Student: The target is a molybdate ABC transporter substrate-binding protein from Colwelliaceae: MVTIRLLLLCIATFASTHSIAFNNDTLRVASSANFAKPVEALLAEFAKQHPHRPMISVASTGVLYQQLRHGAPFDIFFAADIRRPQLLEQQGLIEEHHRKTYAIGQIALWSNTQKGPISLADLQDYKGRIAMAAPHLAPYGNAAKQVLVKRNLWRYFHQQLITGNNINQTYQQTLTGAVDYGFISYSQLLTSTQGNGVLIDNSLHTPLEQQVVVLKNAANLELARKFYQYVLSEQGQKIIADFGYLTADKATDAVPVSDQADSLPPNNGTKPATQTKKTQ

The starting design is a 68-residue minibinder: MAIYKVDLDGNELIVLVPEGTSLKEIKEQIKEYRKNSILARDIPEDRIKVYYSYPDGRKEFIGTLDEL

Modelled complex:
Amino acid sequence: MVTIRLLLLCIATFASTHSIAFNNDTLRVASSANFAKPVEALLAEFAKQHPHRPMISVASTGVLYQQLRHGAPFDIFFAADIRRPQLLEQQGLIEEHHRKTYAIGQIALWSNTQKGPISLADLQDYKGRIAMAAPHLAPYGNAAKQVLVKRNLWRYFHQQLITGNNINQTYQQTLTGAVDYGFISYSQLLTSTQGNGVLIDNSLHTPLEQQVVVLKNAANLELARKFYQYVLSEQGQKIIADFGYLTADKATDAVPVSDQADSLPPNNGTKPATQTKKTQ
Amino acid sequence: MAIYKVDLDGNELIVLVPEGTSLKEIKEQIKEYRKNSILARDIPEDRIKVYYSYPDGRKEFIGTLDEL
């Protein structure tokens, strides 16, 4: 026992514990589910000049917000609203000057079981269930609720919902035919090869103004700042627009006085969407 | 880049890695994420489904995390 002094000297050489360290080239992205495919594309293009190993956690904005306020180790967060980014900033969790609108989202009504064109008016006589993302967790779900409230349909459908944890789950529920109609993102409609959908008039809900933040405690803060700048750059904004989003700069640039043709343009103060998906 | 998609009870982890990255290395990255994620740490490894994502958007089931 007392002769353990020699043992203490020997044990000092074995005190090192080797754990798997974080890879310094890892970018930890939290992305709202509507933006998962766009952020994949942005990261793939960004990697050409900034090699890294991105990991993207995809969930509803509300779920990701709760992870972040409890210290989840993300570098950058793509929200589907303004409110959660503002709350994180008020809580001192945002890297200074790294909160900005990156996109204006759009929603669609979609069906994989109806054989022809659909419209929002189809819901007036529909008796089945509909899918949407959970309104209290997902801003796209809240927007879908607002549409139903505006059309006097919420009183009926709030007991007829299949709710998804996020908009991608709602897409899957609608794709499989578990419901005849689902509220999905317009980005999902544009990228889908199945079913029939309609863009929902933006006047029927509060704008889906989507904000990006860099986290104050980002493990890879320099890379997170560079990606933040890339997302907001002309190149990044073009990719976002190609996925059917309105860009923040285009939304703040007044909509031209000329109406688009009889496509369903957004209400006053909302863009006429670039109605057709831009393919390059 | 190779893209792997991980189902987390309806939520998702997407891992972008260089072409030729081994499944063993991908397993270790997912396990490190799982350890640090409130969403993932309580999901048993035999319920965490891993997919390879092709450039055309098609997904191929690779296995559960315990099987990689």
């Amino acid at each position: 026992m007392v002769t353990i002094r020699l043992l203490l000297l020997c044990i000092a050489t074995f005190a090192s514990t080797h754990s798997i360290a974080f890879n310094n080239d890892t970018l930890r992205v939290a992305s709202s589910a509507n933006f998962a495919k766009p952020v994949e594309a942005l990261l793939a293009e960004f990697a050409k000049q900034h090699p890294h190993r991105p990991m993207i956690s995809v969930a509803s904005t509300g779920v990701l917000y709760q992870q972040l306020r409890h210290g989840a180790p993300f570098d950058i967060f793509f929200a589907a609203d303004i409110r959660r980014p503002q709350l994180l900033e008020q809580q001192g969790l945002i890297e200074e000057h790294h909160r900005k609108t990156y996109a204006i989202g759009q929603i669609a009504l979609w069906s994989n079981t109806q054989k022809g064109p659909i419209s929002l008016a189809d819901l007036q006589d529909y008796k089945g269930r509909i899918a949407m993302a959970a309104p209290h967790l997902a801003p796209y779900g809240n927007a879908a609720k607002q549409v139903l409230v505006k059309r006097n349909l919420w009183r009926y459908f709030h007991q007829q919902l299949i709710t998804g944890n996020n908009i991608n789950q709602t897409y899957q529920q609608t794709l499989t035919g578990a419901v005849d109609y689902g509220f999905i993102s317009y980005s999902q409609l544009l990228t889908s090869t199945q079913g029939n959908g309609v863009l929902i008039d933006n006047s029927l809900h509060t704008p889906l103004e989507q904000q990006v933040v860099v986290l104050k405690n980002a493990a890879n803060l320099e890379l997170a700042r560079k990606f933040y700048q890339y997302v907001l750059s002309e190149q990044g904004q073009k990719i976002i627009a190609d996925f059917g989003y309105l860009t923040a700069d285009k939304a703040t640039d007044a909509v031209p006085v000329s109406d688009q043709a009889d496509s369903l343009p957004p209400n006053n103060g909302t863009k006429p969407a670039t109605q057709t998906k831009k393919t390059q | 880049m190779a893209i792997y998609k991980v189902d987390l009870d309806g939520n998702e982890l997407i891992v972008l890695v260089p072409e030729g990255t081994s499944l063993k290395e991908i397993k270790e990255q997912i396990k490190e994420y799982r350890k640090n994620s409130i969403l993932a740490r309580d999901i048993p490894e035999d319920r965490i489904k891993v997919y390879y994502s092709y450039p055309d958007g098609r997904k191929e089931f690779i296995g559960t995390l315990d099987e990689l």

Where does it sit?

Tutor: Its second strand pairs with the target strand running from R53 to A59. Around that strand, the target offers E40, V63, Q67 and H70 on helices, and N165 and N166 on a loop. All structures and effects here are computed predictions, judged at the interface rather than measured.

Student: Each variant changes the best binder so far, the parent sequence. What's the likely effect of E12→R?

Tutor: A large predicted loss in binding. E12, on the second strand, forms a backbone hydrogen bond with target V58 and rests against it. With arginine, the binder cannot be placed reliably, so the cause is unclear.

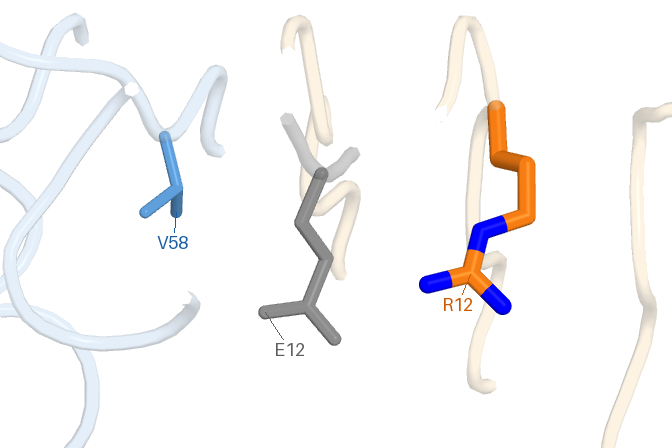
E12→R overlaid on the parent's pose near target V58, with the old side chain gray, the new one orange and target residues blue. Dashes in these pictures mark polar contacts in a single prediction; the text counts only contacts that most of the models share.

Student: How would you describe the impact of E12→P?

Tutor: Strongly negative, by prediction, and again the pose is uncertain. Proline lacks a backbone NH and fits strands poorly, so it may disrupt pairing with target V58, though that cannot explain the arginine result.

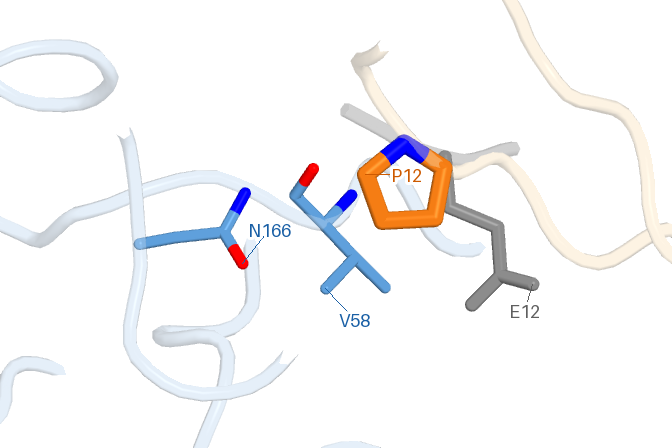
E12→P overlaid on the parent's pose near target V58 and N166.

Student: True or false: I14→E would favor binding.

Tutor: False; it is predicted to disfavor binding. I14, on the second strand, touches target E40, I56 and V58 and pairs with the I56 backbone. The variant adopts a different pose, with glutamate pairing and packing with V58 instead. A negative charge probably suits neither the nonpolar patch nor nearby E40.

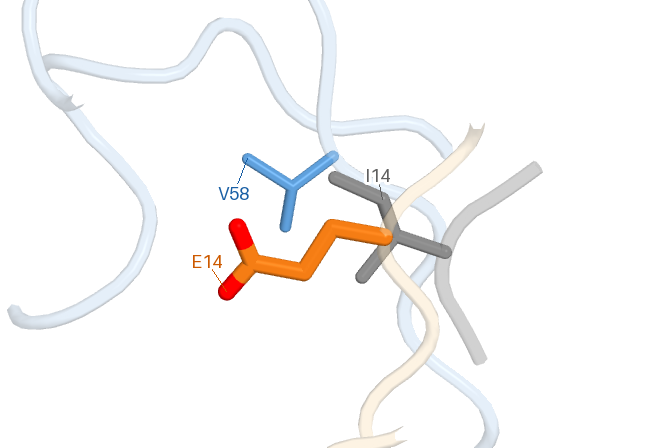
I14→E near target V58, with the parent overlaid on the variant's pose.

Student: What's the likely effect of I38→L?

Tutor: A predicted gain in binding. In a binder loop, I38 only grazes target Q67 and H70, whereas leucine settles against both, perhaps because it branches farther from the backbone. L38 joins the parent sequence.

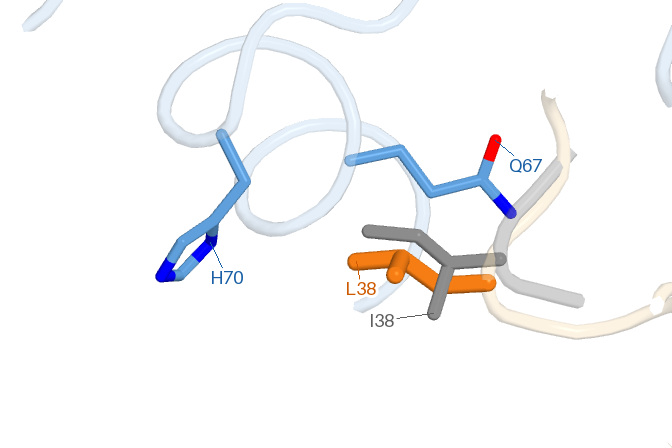
I38→L beside target Q67 and H70.

Student: How would you describe the impact of L39→F?

Tutor: Negative, as modelled. In the same loop, L39 nestles against target A59, V63 and Q67, while phenylalanine keeps only Q67. The rigid ring may fit this surface less well.

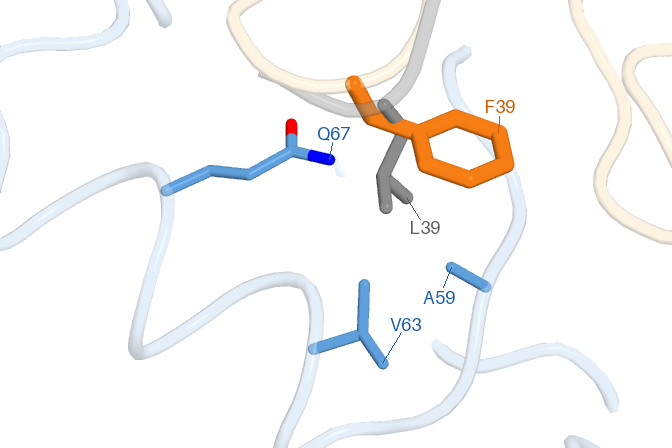
L39→F with target A59, V63 and Q67.

Student: True or false: I14→Y would favor binding.

Tutor: False; predicted binding falls sharply. Tyrosine keeps the backbone bond to target I56 and the packing against I56 and V58. Binder E12 gains a hydrogen bond to target N168, but binder K5 loses its salt bridge to target E40, which may be the greater cost.

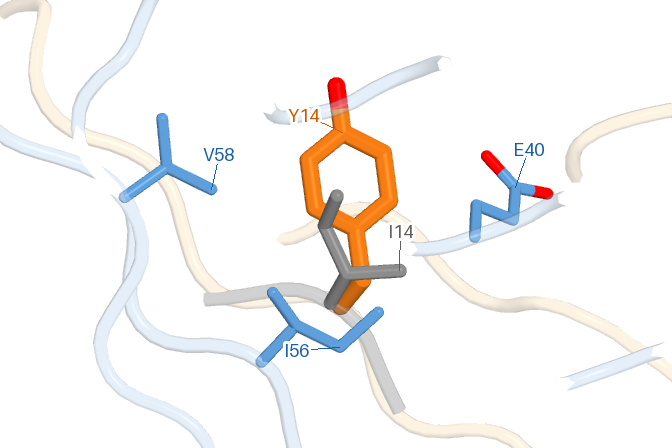
I14→Y with target E40, I56 and V58.

Student: What's the likely effect of K5→Y?

Tutor: A large loss in computed binding. On the binder's first strand, the salt bridge to target E40 becomes a hydrogen bond from a neutral side chain. This suggests that the positive charge itself matters.

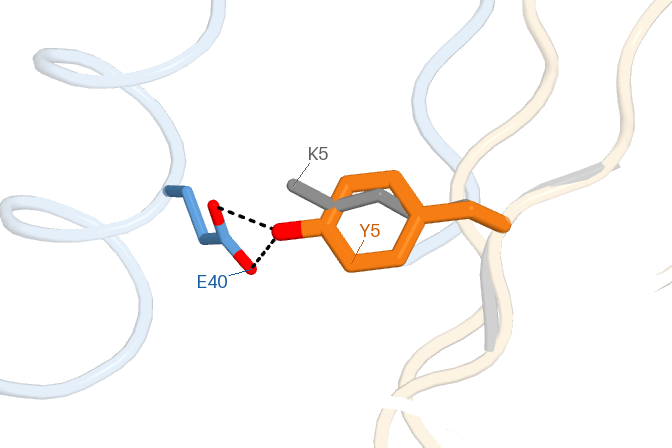
K5→Y beside target E40.

Student: How would you describe the impact of M1→E?

Tutor: Very negative, the prediction says. At the binder's N-terminus, M1 only brushes target A47, H52 and P54, yet glutamate leaves no dependable pose. Such light contacts don't explain the loss.

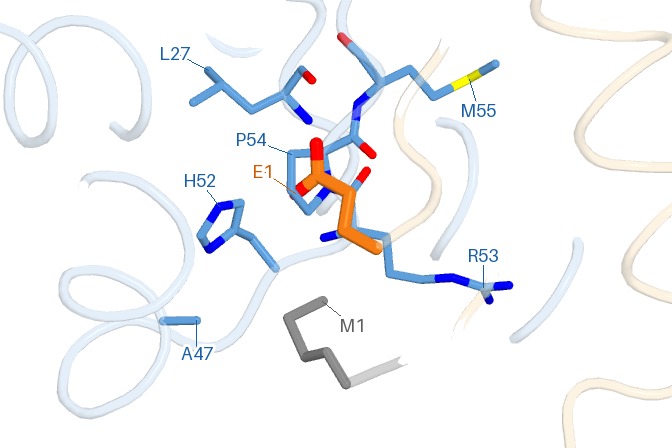
M1→E overlaid on the parent's pose near target A47, H52, R53 and P54.

Student: True or false: L13→W would favor binding.

Tutor: False; much weaker binding is expected. L13, on the second strand, lies against target M55. Tryptophan keeps that contact and also packs and hydrogen-bonds with target S57, while binder D9 gains a backbone bond to target N165. However, binder Y33 loses its hold on S57, and binder L39 leaves target Q67. The bulky ring seems to make its contacts at its neighbors' expense.

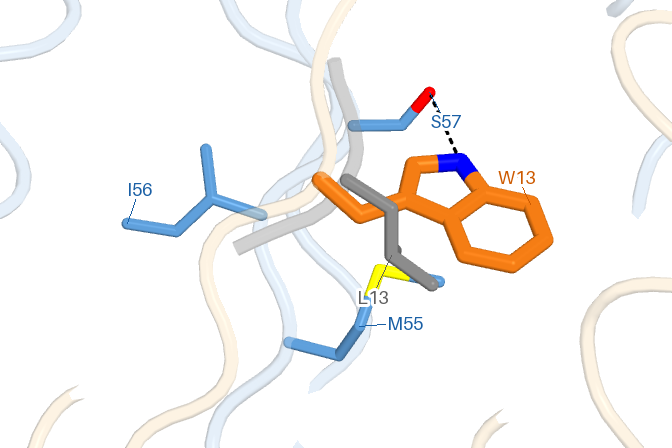
L13→W with target M55, I56 and S57.

Student: What's the likely effect of I14→T?

Tutor: A predicted loss in binding. Threonine keeps the backbone bond and packing with target I56 but no longer reaches V58, and binder E12 ends up near the like-charged target E40. Reduced nonpolar contact and repulsion could both contribute.

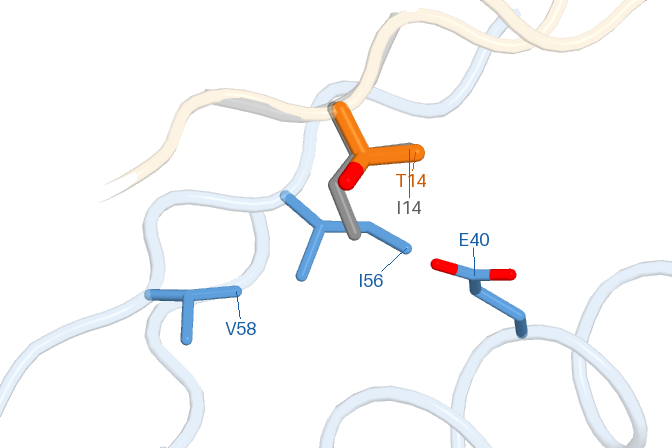
I14→T with target E40, I56 and V58.

Student: How would you describe the impact of I14→L?

Tutor: Negative, by prediction. Leucine holds on to target I56 but trades V58 for E40, and binder D9 gains a backbone bond to target N165. Since leucine is similarly nonpolar, shape probably matters too; isoleucine's branching near the backbone generally suits strands.

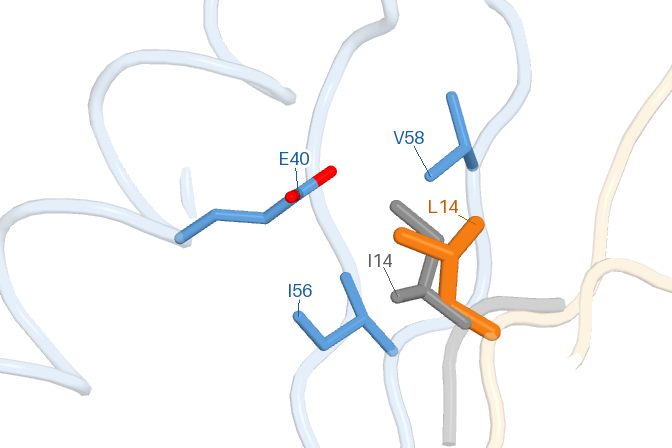
I14→L with target E40, I56 and V58.

Student: True or false: Y33→S would favor binding.

Tutor: False; modelled binding weakens. From the binder's first helix, Y33 leans on target M55 and S57 and hydrogen-bonds to S57. Serine retains only M55. It also carries a hydroxyl, but is presumably too short to deliver it.

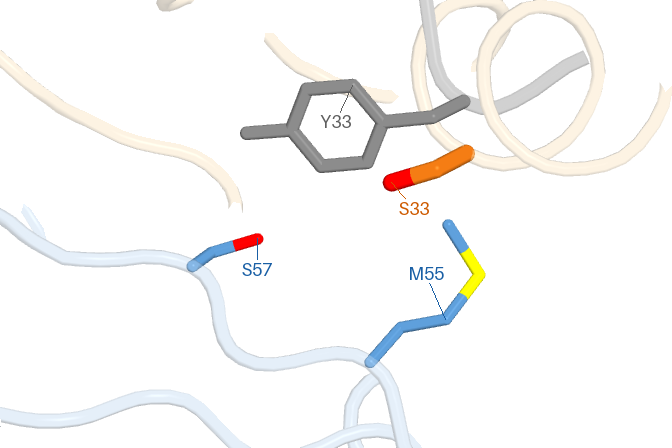
Y33→S with target M55 and S57.

Student: What's the likely effect of L16→Y?

Tutor: A gain in predicted binding. L16, on the second strand, pairs with the backbone of target P54 and packs against P54 and I56. Tyrosine keeps the P54 contacts but gives up I56. Elsewhere, binder M1 settles on target R53 and binder D9 gains a backbone bond to target N165, while binder E25 loses its salt bridge to R53. Aromatic rings often pack well against proline, but with so many shifts the cause is uncertain. Y16 joins L38 in the parent sequence.

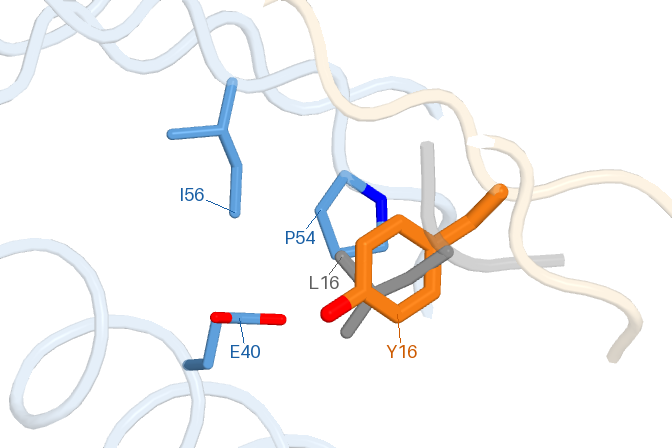
L16→Y with target E40, P54 and I56.

Student: How would you describe the impact of Y33→G?

Tutor: Negative, as computed. Glycine loses the hydrogen bond and packing with target S57 and hardly reaches M55. Binder N36 picks up target P73, but binder D9 loses its bond to target N165. As with serine, the missing reach to S57 is a plausible cause.

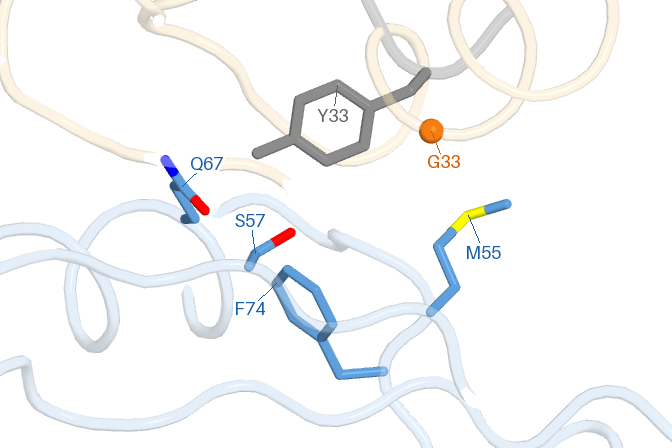
Y33→G with target M55, S57, Q67 and F74.

Student: True or false: Y16→R would favor binding.

Tutor: False; it is predicted to disfavor binding strongly. Arginine keeps the backbone bond and packing with target P54 and even adds target A44, so the contacts don't explain the drop.

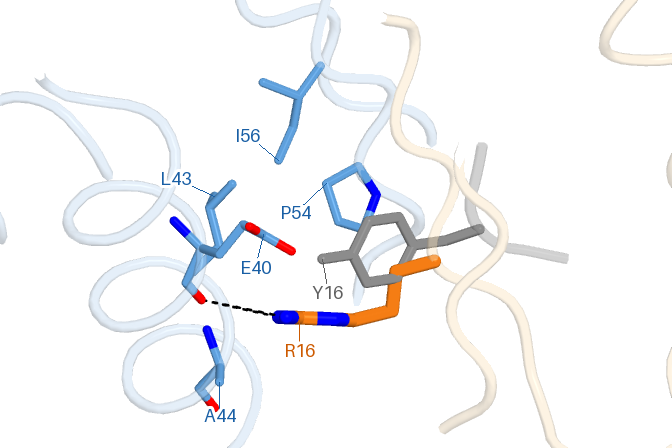
Y16→R with target E40, A44, P54 and I56.

Student: What's the likely effect of I14→F?

Tutor: No real change in predicted binding. In this parent, I14 touches target E40 and I56 and pairs with the I56 backbone. Phenylalanine keeps all that and adds target A36 and V58, while binder Y16 gains a hydrogen bond to E40. More contacts need not mean a better design, and I14 stays. Tyrosine's poor showing here might reflect its hydroxyl, but that variant has a different parent.

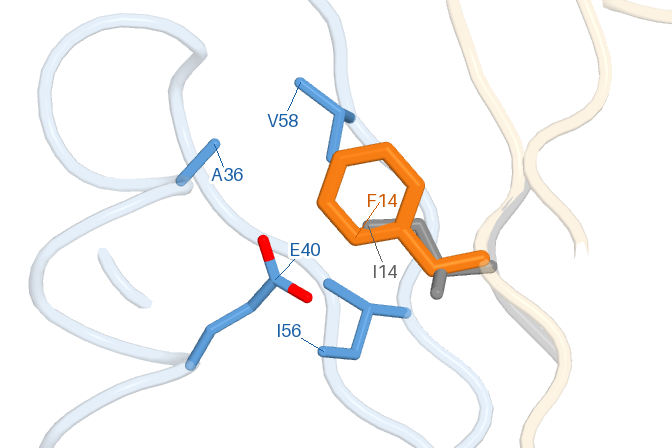
I14→F with target A36, E40, I56 and V58.

Student: How would you describe the impact of D9→F?

Tutor: Negligible, by prediction. This binder loop residue bonds to target N165 through its backbone, which phenylalanine also does, probably explaining the tolerance. Binder Y16 again gains a hydrogen bond to target E40 without evident benefit. D9 stays.

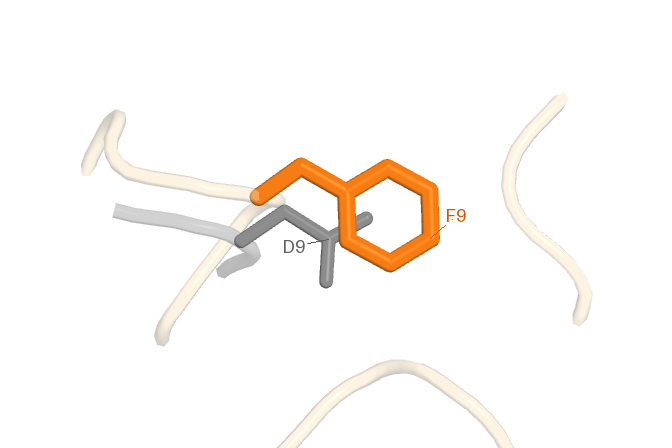
D9→F, with no target residue close enough to be drawn.

Student: Which design comes out best?

Tutor: The one carrying I38→L + L16→Y, which has a confidently modelled interface and is predicted to bind far better than the start: MAIYKVDLDGNELIVYVPEGTSLKEIKEQIKEYRKNSLLARDIPEDRIKVYYSYPDGRKEFIGTLDEL

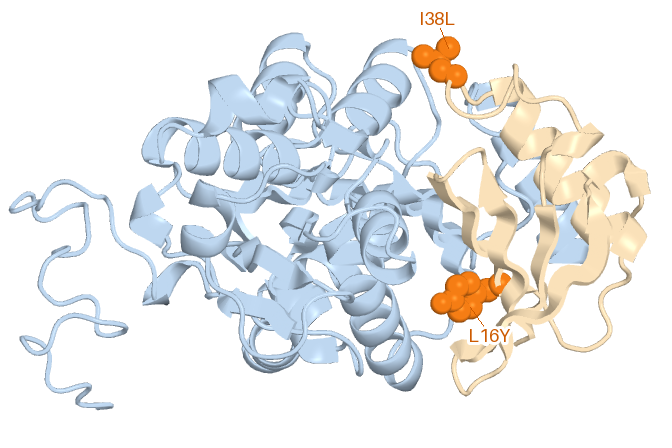
The final complex, with the target pale blue, the binder pale orange and the side chains from I38→L + L16→Y as orange spheres.

Student: So what does this target want from a binder?

Tutor: The predictions favor a strand whose positions 12, 14 and 16 pair with the backbone of target V58, I56 and P54. Along it, they prefer glutamate at 12, leucine at 13, isoleucine or phenylalanine at 14, and tyrosine at 16. Around it, they favor a positive K5 opposite target E40, a long Y33 reaching target S57, and leucines at 38 and 39 against the target helix bearing V63, Q67 and H70. Binder position 9 seems more forgiving.

They disfavor arginine or proline at 12, bulky rings at 13 and 39, tiny residues at 33, glutamate at 1, tyrosine at 5 and arginine at 16. Position 14 is selective, with glutamate, threonine, tyrosine and even leucine all faring worse. Avoid adding bulk merely to collect contacts, especially where it may displace a neighbor's salt bridge or hydrogen bond.